# Substitutions in a minibinder against the flagellar protein FliJ

The target was the flagellar protein FliJ: MAPSRAARLAPVVEMAEKAEKTAVMRLGHFQGQVRLAESKLADLENFRLEYQEQWIVRGSSGVSGQWLLGYQGFLAQLGTAIDQQRQSLNWHQNNLNKSREAWQQAFARVEGLRKLVQRYMDEARQLEDKREQKLLDELSQRLPRHDPY

The starting design was a 93-residue minibinder: RRRRRRRRREIARFIRLMIRFVRLAGELIDDTPEILAAVAGDDDGDDDDREFFIEQTDVFANLARSFIRQAAELLRDFLRDEERERRRRRRRR

Here is the predicted structure of the unmutated complex.
């Protein structure tokens, strides 16, 4: 006995559902990466404030010109690093957007396949109803009749 | 005496700040291999993205070295001042 069309689709639906689960896991991973990048950027910005704050205290007690140049050089490099970390966050956000699109496509495929399975099941039910009606019609034709003629 | 204790506290704060930054820089650098693997696996990934993350690693490494140098200079100056004070105390006695 050959399996129904709906039953033949079961492995395809299963594969699509597994692909969607994988896409959800990737989406979660990239969401985590964005949150981590945001945290590291905040840590860098807080460090800059603390570094500047300690320097204001030392500056009020007098510093050499050599120390001032070192401070200004370090702050300039730190500013560059913070700007680069903002670009890194942007990169992670783009990856998150790509993973969201991939999940949306996987979800749409699962939904499409589930609708196809339902259509095949409905078609099979309609065919069975038609066979049942035909059988009932044949039985009514074979029942004995009495014509008063 | 009061001035020395204040200076010791300032140095300790600066060194603690240095340790925190070196750890943060190390964490950012440690993430780079995974990022580079993701860039290599991305159809849109290119040499510019790869170079960007390599350059970011260099920037954090240089910052950590610079901060460690600042801390070392501060500590060295403090130890010189301690040695001068020790010599002045011995002369007065």
């Amino acid at each position: 006995m050959a399996p129904s069309r709906a039953a033949r689709l079961a492995p395809v639906v299963e594969m699509a559902e597994k692909a969607e689960k994988t896409a959800v896991m990737r989406l979660g991973h990239f969401q985590g990466q964005v949150r981590l990048a945001e945290s590291k950027l905040a840590d860098l910005e807080n460090f800059r404030l603390e570094y500047q704050e300690q320097w204001i205290v030392r500056g009020s007690s007098g510093v050499s010109g050599q120390w001032l140049l070192g401070y200004q050089g370090f702050l300039a490099q730190l500013g560059t690093a913070i700007d680069q970390q903002r670009q890194s966050l942007n990169w992670h956000q783009n990856n998150l957007n790509k993973s969201r699109e991939a999940w949306q496509q996987a979800f749409a495929r699962v939904e499409g396949l589930r609708k196809l399975v339902q259509r095949y099941m409905d078609e099979a039910r309609q065919l069975e109803d038609k066979r049942e009606q035909k059988l009932l019609d044949e039985l009514s034709q074979r029942l004995p009749r009495h014509d008063p003629y | 005496r009061r001035r020395r204790r204040r200076r010791r506290r300032e140095i300790a704060r600066f060194i603690r700040l240095m340790i925190r930054f070196v750890r943060l820089a190390g964490e950012l650098i440690d993430d780079t291999p995974e990022i580079l693997a993701a860039v290599a696996g991305d159809d849109d990934g290119d040499d510019d993205d790869r170079e960007f993350f390599i350059e970011q690693t260099d920037v954090f490494a240089n910052l950590a070295r610079s901060f460690i140098r600042q801390a070392a200079e501060l500590l060295r100056d403090f130890l010189r001042d301690e040695e001068r004070e020790r010599r002045r105390r011995r002369r007065r006695r």

The binder laid two helices along a helical face of FliJ. At one end, binder Phe14, Leu17, Phe21, Leu63 and Phe67 covered a hydrophobic patch formed by target Phe47, Tyr51, Trp67, Phe74 and Leu78. Toward the other, binder Phe52, Phe53 and Gln56 met a glutamine-rich stretch leading to target Trp91. Along the edge, binder Arg20 and Asp31 formed salt bridges with target Glu50 and Lys40, respectively. All structures and effects on binding were computed, not measured.

## 1. L17F and F52M

With L17F and F52M, the binder's predicted association with FliJ deteriorated. In helix 1, Phe17 kept the leucine's contacts with target Phe47, Glu50 and Tyr51 and reached Gln54, which binder Arg13 no longer touched. In helix 2, Met52 retained target Gln87 but traded Gln84 and Ser88 for Trp91. Losing the flat ring at position 52 may have been costly, though either substitution could have been responsible. The starting design remained the baseline.

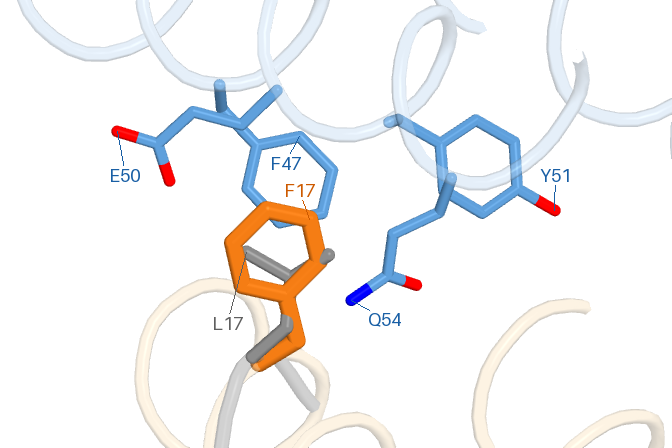
L17F, with the old side chain in gray, the new one in orange, and target Phe47, Glu50, Tyr51 and Gln54 in blue. These views use one predicted model apiece and draw its polar contacts as dashes; the text goes by what most predictions agree on, which may be fewer bonds.

## 2. L28I and A38F

What L28I and A38F did to modelled binding, relative to the baseline, was improve it. Ile28 stayed against target Lys40 and Leu44 and added Gln85. Farther along helix 1, Ala38 had only grazed target Trp91, whereas Phe38 lay against Phe30, Trp91 and Asn95. Burying more aromatic surface plausibly outweighed the lost contact between binder Phe53 and target Ser88, but neither substitution was tested alone. Both were carried into the new baseline.

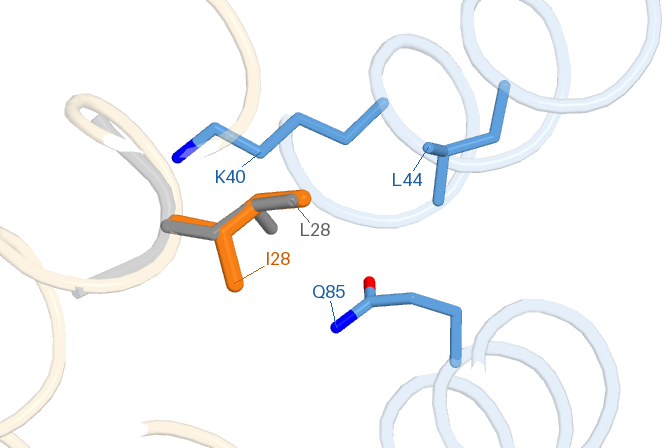
L28I beside target Lys40, Leu44 and Gln85.

## 3. E27Y and F52Y

The pairing of E27Y and F52Y was predicted to reduce affinity. Tyr27 rested on target Leu36 and Lys40, where the glutamate had only skimmed Lys40. Tyr52, however, gave up the phenylalanine's packing against target Gln84, Gln87 and Ser88 for marginal contact with Gln85 and Ser88. Binder Ile35 and Phe38 also left target Trp91. The added hydroxyl may have been hard to accommodate at position 52, although E27Y could have contributed. Neither was kept.

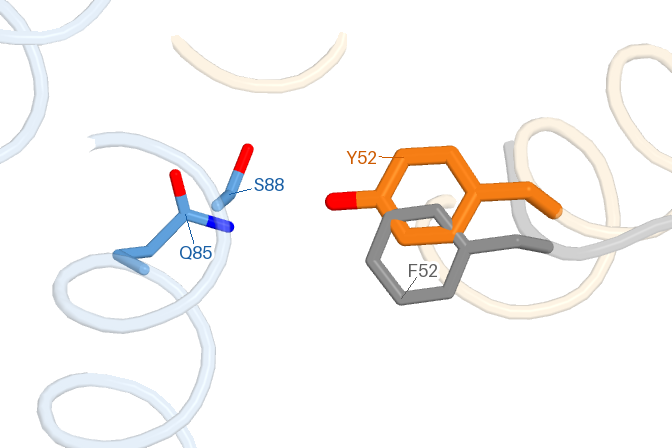
F52Y near target Gln85 and Ser88, with the old binder laid onto the new pose.

## 4. F52Q and Q56V

With F52Q and Q56V, the computed affinity fell. Gln52 offered a hydrogen bond to target Gln87 in place of the ring's broad packing. Val56, with no polar side-chain atoms, could not keep the glutamine's hydrogen bond to target Gln85 and scarcely reached it. Either loss could have loosened this part of helix 2, and the baseline stood.

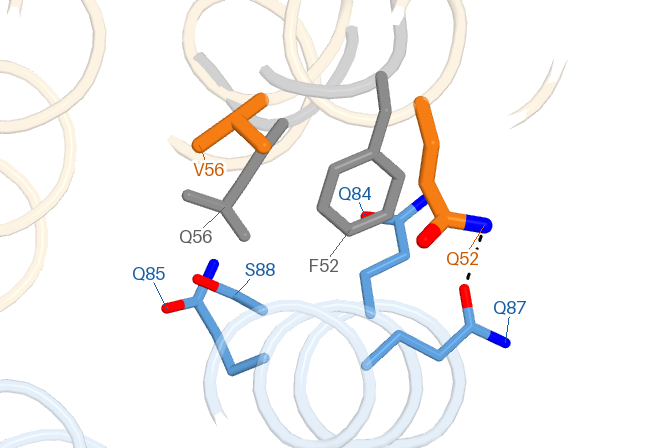
F52Q and Q56V opposite target Gln84, Gln85, Gln87 and Ser88.

## 5. F53M and L63G

With F53M and L63G, the modelled association deteriorated sharply. Met53 still lay on target Trp91, as the phenylalanine had. Leu63 had nestled against target Phe74, Gln77 and Leu78, but glycine left only a glancing contact with Gln77. Glycine both removes hydrophobic bulk and tends to destabilize a helix, making it the likelier cause, though this pair could not establish that. Binder Asp49 also lost its hydrogen bond to target Trp91. The candidate was dropped.

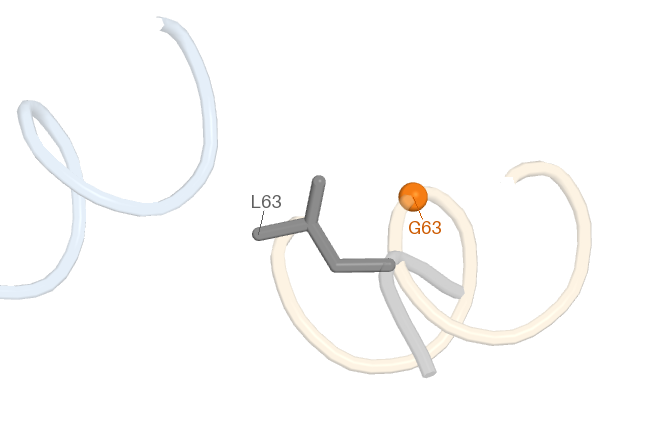
L63G, with the old binder laid onto the new pose and no target residue close enough to draw.

## 6. D49Q and L63Y

D49Q and L63Y together did essentially nothing to predicted binding. Gln49 replaced the aspartate's hydrogen bond to target Trp91 with packing, and hydrogen-bonded to target Asn95 instead. Tyr63 kept target Gln77 while exchanging Phe74 and Leu78 for Thr80 and Ala81. Meanwhile, binder Phe38 moved from target Trp91 and Asn95 toward Arg26 and His29. The gains and losses apparently balanced, and neither substitution was adopted.

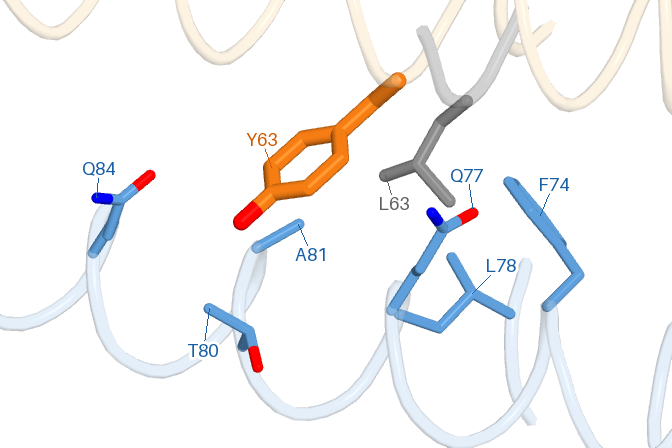
L63Y among target Phe74, Gln77, Leu78, Thr80, Ala81 and Gln84.

## 7. D31N

In the modelled complex, D31N was an affinity-enhancing change. Asp31, in helix 1, had formed a salt bridge with target Lys40; the neutral asparagine instead hydrogen-bonded to target Gln33 and leaned on Leu36. Binder Glu27 took over the salt bridge, so the binder seems to have gained an amide contact without sacrificing the charge pair. Binder Phe38 settled on target Arg26 and His29, leaving Trp91 and Asn95, and binder Ile35 also left Trp91. D31N joined L28I and A38F in the baseline.

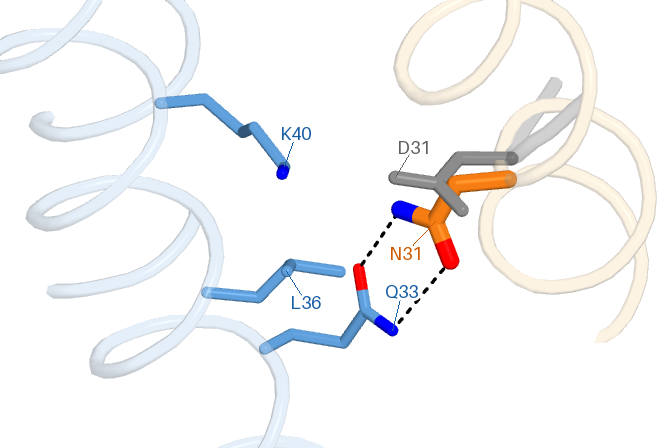
D31N with target Gln33, Leu36 and Lys40.

## 8. D49S

With D49S, the predicted affinity stayed where it was. Serine at this helix 2 position both hydrogen-bonded to and packed against target Trp91, just as aspartate had. A small polar group evidently served without the negative charge. The baseline kept Asp49.

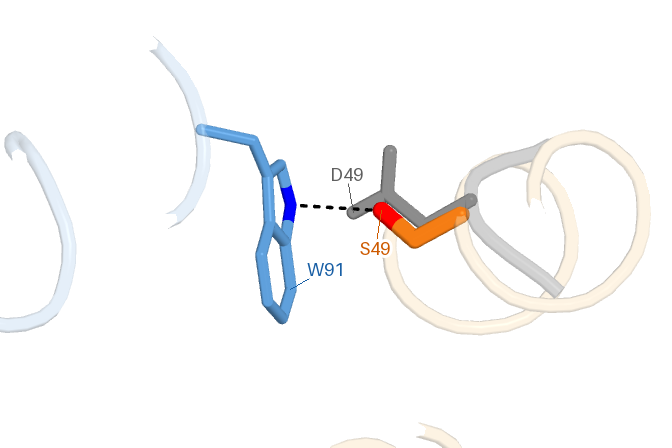
D49S next to target Trp91.

## 9. E10Y

With E10Y, the computed association seemed to hold. Glu10, in helix 1, had been linked to target Gln54 by a hydrogen bond involving backbone. Tyr10 bonded to that residue's backbone and spread across target Gln54, Val57 and Arg58. The contacts do not explain why this extra packing brought no benefit, and the substitution was not retained.

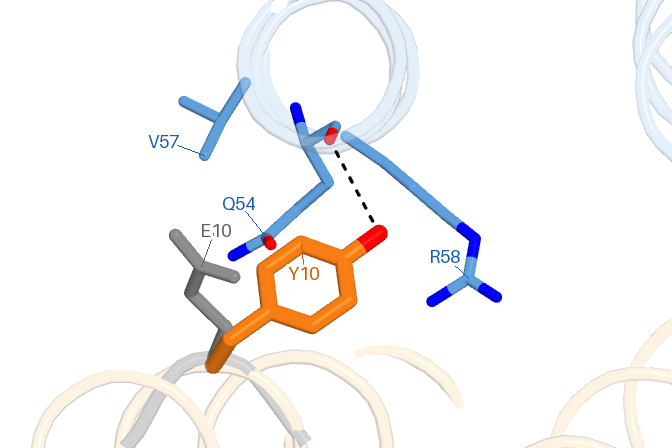
E10Y alongside target Gln54, Val57 and Arg58.

## 10. R4L and I35T

Relative to the baseline, R4L and I35T made little difference to modelled binding. Binder position 4 had no lasting contact with FliJ as either arginine or leucine. Thr35 exchanged the isoleucine's packing against target His92 for a hydrogen bond to target Gln33, possibly an even trade. The baseline was unchanged.

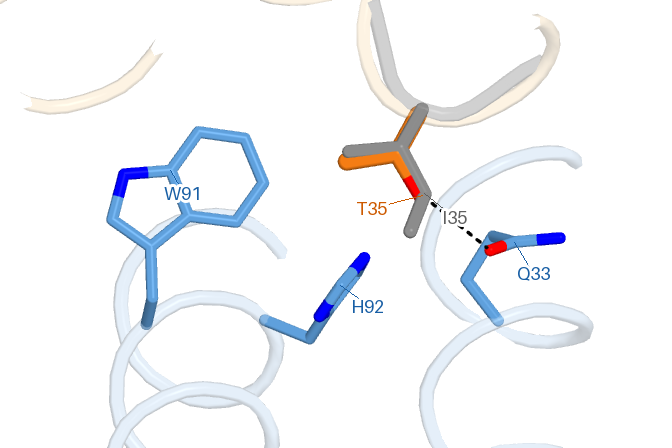
I35T with target Gln33, Trp91 and His92.

## 11. E34Q

E34Q was predicted to be an affinity-neutral change. Glutamate and glutamine alike only brushed target His29 and Gln33, which suggests that the charge at this peripheral helix 1 position mattered little. A distant contact appeared between binder Leu74 and target Arg58, to no evident advantage. Glu34 stayed.

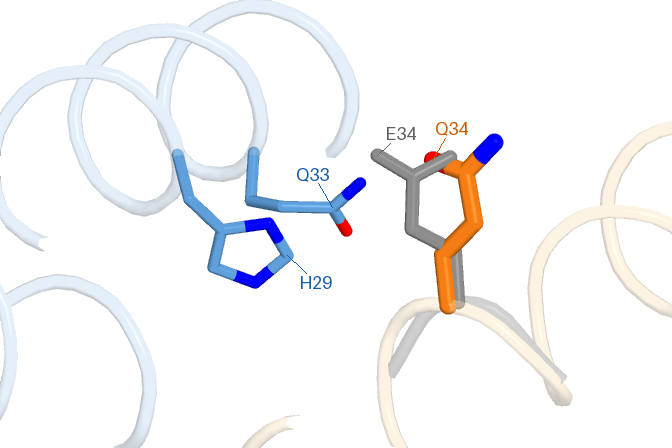
E34Q near target His29 and Gln33.

## 12. F53M and Q56T

With F53M and Q56T, the binder's expected affinity fell. In this baseline Phe53 spanned target Ser88, Trp91 and His92, whereas methionine reached only Trp91. Thr56 lost the hydrogen bond to target Gln85; though polar, it was probably too short to stand in for glutamine. Binder Phe21 also lost touch with target Leu78. The cost could not be divided between the substitutions, and both were discarded.

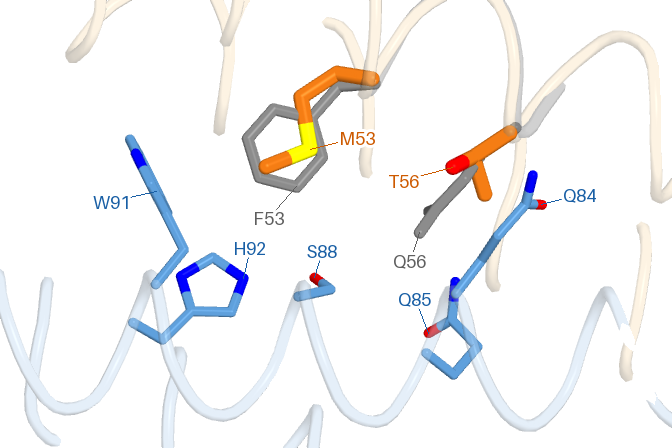
F53M and Q56T facing target Gln84, Gln85, Ser88, Trp91 and His92.

## 13. L74Y

With L74Y, the predicted association held steady. Leu74, toward the end of helix 2, had rested on target Trp67; tyrosine lay against target Arg58 instead, and binder Leu24 lost contact with target Leu44. This rim position appeared to accept either partner. The baseline retained leucine.

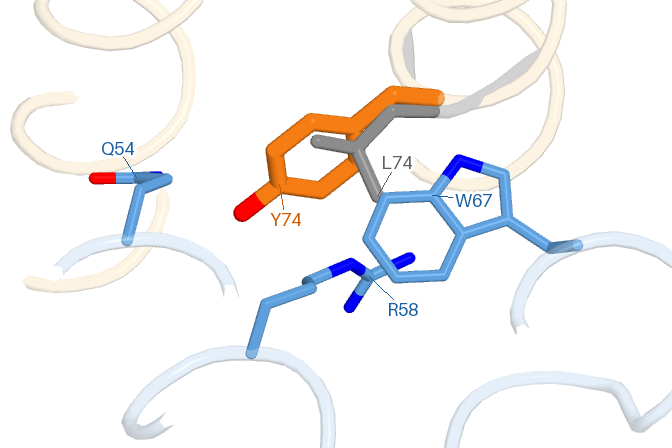
L74Y beside target Gln54, Arg58 and Trp67.

## 14. L24I

What L24I did to computed binding was essentially nothing. The β-branched isomer, in helix 1, kept target Asp43 and Leu44 but no longer touched Lys40. Binder Ile28 and Phe60 lost contact with target Leu44 and Gln85, respectively, and binder Glu27 came near the like-charged target Asp43. These changes look unfavorable, so the contacts do not account for the neutral result. The candidate was set aside.

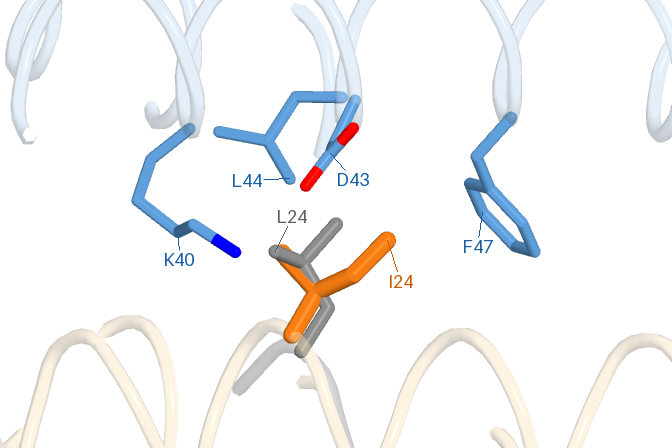
L24I with target Lys40, Asp43, Leu44 and Phe47.

## 15. R1N and L63G

The combination of R1N and L63G was strongly affinity-reducing in the model. The binder's first residue made no stable contact before or after. Gly63 again gave up the leucine's packing against target Phe74, Gln77 and Leu78, and gains elsewhere, including a salt bridge from binder Asp42 to target Arg26, did not compensate. A second large drop, this time with a companion substitution away from the interface, pointed to L63G as the likely cause. Neither was kept.

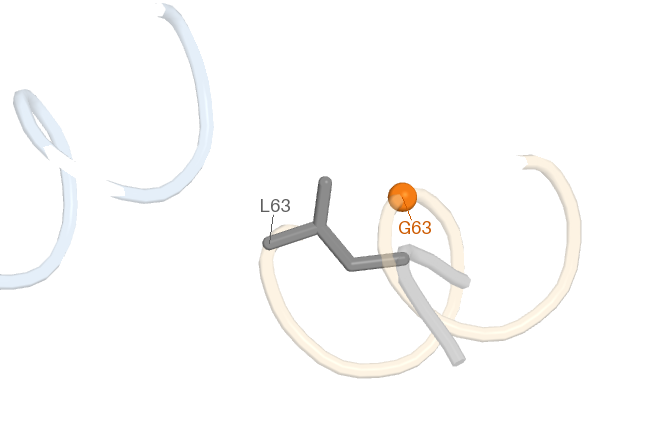
L63G, with the old binder superposed on the new pose and no target residue near enough to show.

## 16. F21Y and I35T

With F21Y and I35T, the predicted affinity dropped. Phe21, in helix 1, had sat among target Phe47, Phe74 and Leu78; tyrosine kept Phe47 but exchanged the others for Leu44. Thr35 lay against target Trp91 rather than His92. Since I35T had been tolerated in candidate 10, a hydroxyl entering the hydrophobic patch is the more plausible cause, although Thr35 lacked its earlier hydrogen bond here. The baseline stood.

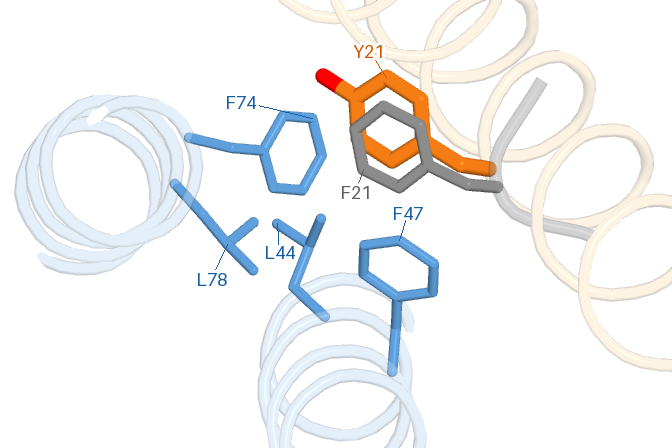
F21Y among target Leu44, Phe47, Phe74 and Leu78.

## The final design and what FliJ asks of a binder

The best design was candidate 7, which carried L28I, A38F and D31N and was predicted to bind better than the start: RRRRRRRRREIARFIRLMIRFVRLAGEIIDNTPEILAFVAGDDDGDDDDREFFIEQTDVFANLARSFIRQAAELLRDFLRDEERERRRRRRRR

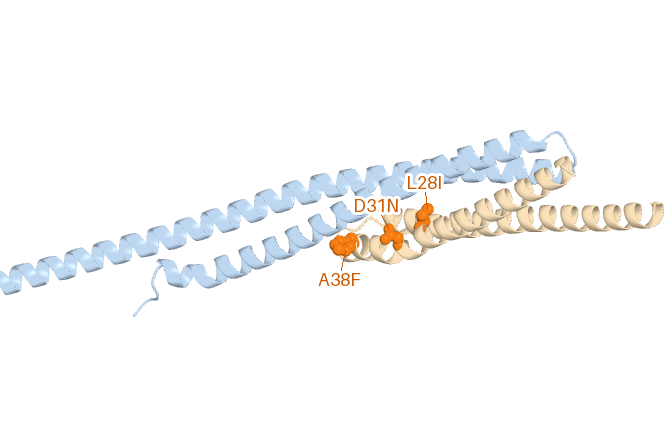
The final complex, with FliJ in pale blue, the binder in pale orange, and side chains that differ from the start as orange spheres.

The predictions favor hydrophobic side chains over the target patch around Phe47, Tyr51, Phe74 and Leu78, supplied here by binder Phe14, Leu17, Phe21, Leu63 and Phe67. Opposite target Gln84 through His92, they favor phenylalanines at binder positions 52 and 53 and a glutamine at 56 long enough to hydrogen-bond to target Gln85, although that evidence came from paired substitutions.

On helix 1, the clearest preference is for a neutral amide at position 31, facing target Gln33 and Leu36, with binder Glu27 pairing with target Lys40. Binder Ile28 and Phe38 were favored as a pair. Binder positions 10, 24, 34, 49 and 74 tolerated the replacements tried without gaining from them.

Above all, the predictions argue against glycine at binder position 63, which seems to need a bulky side chain. More tentatively, they disfavor adding a hydroxyl to binder Phe21 or Phe52, replacing the rings at 52 and 53 with flexible chains, or shortening binder Gln56.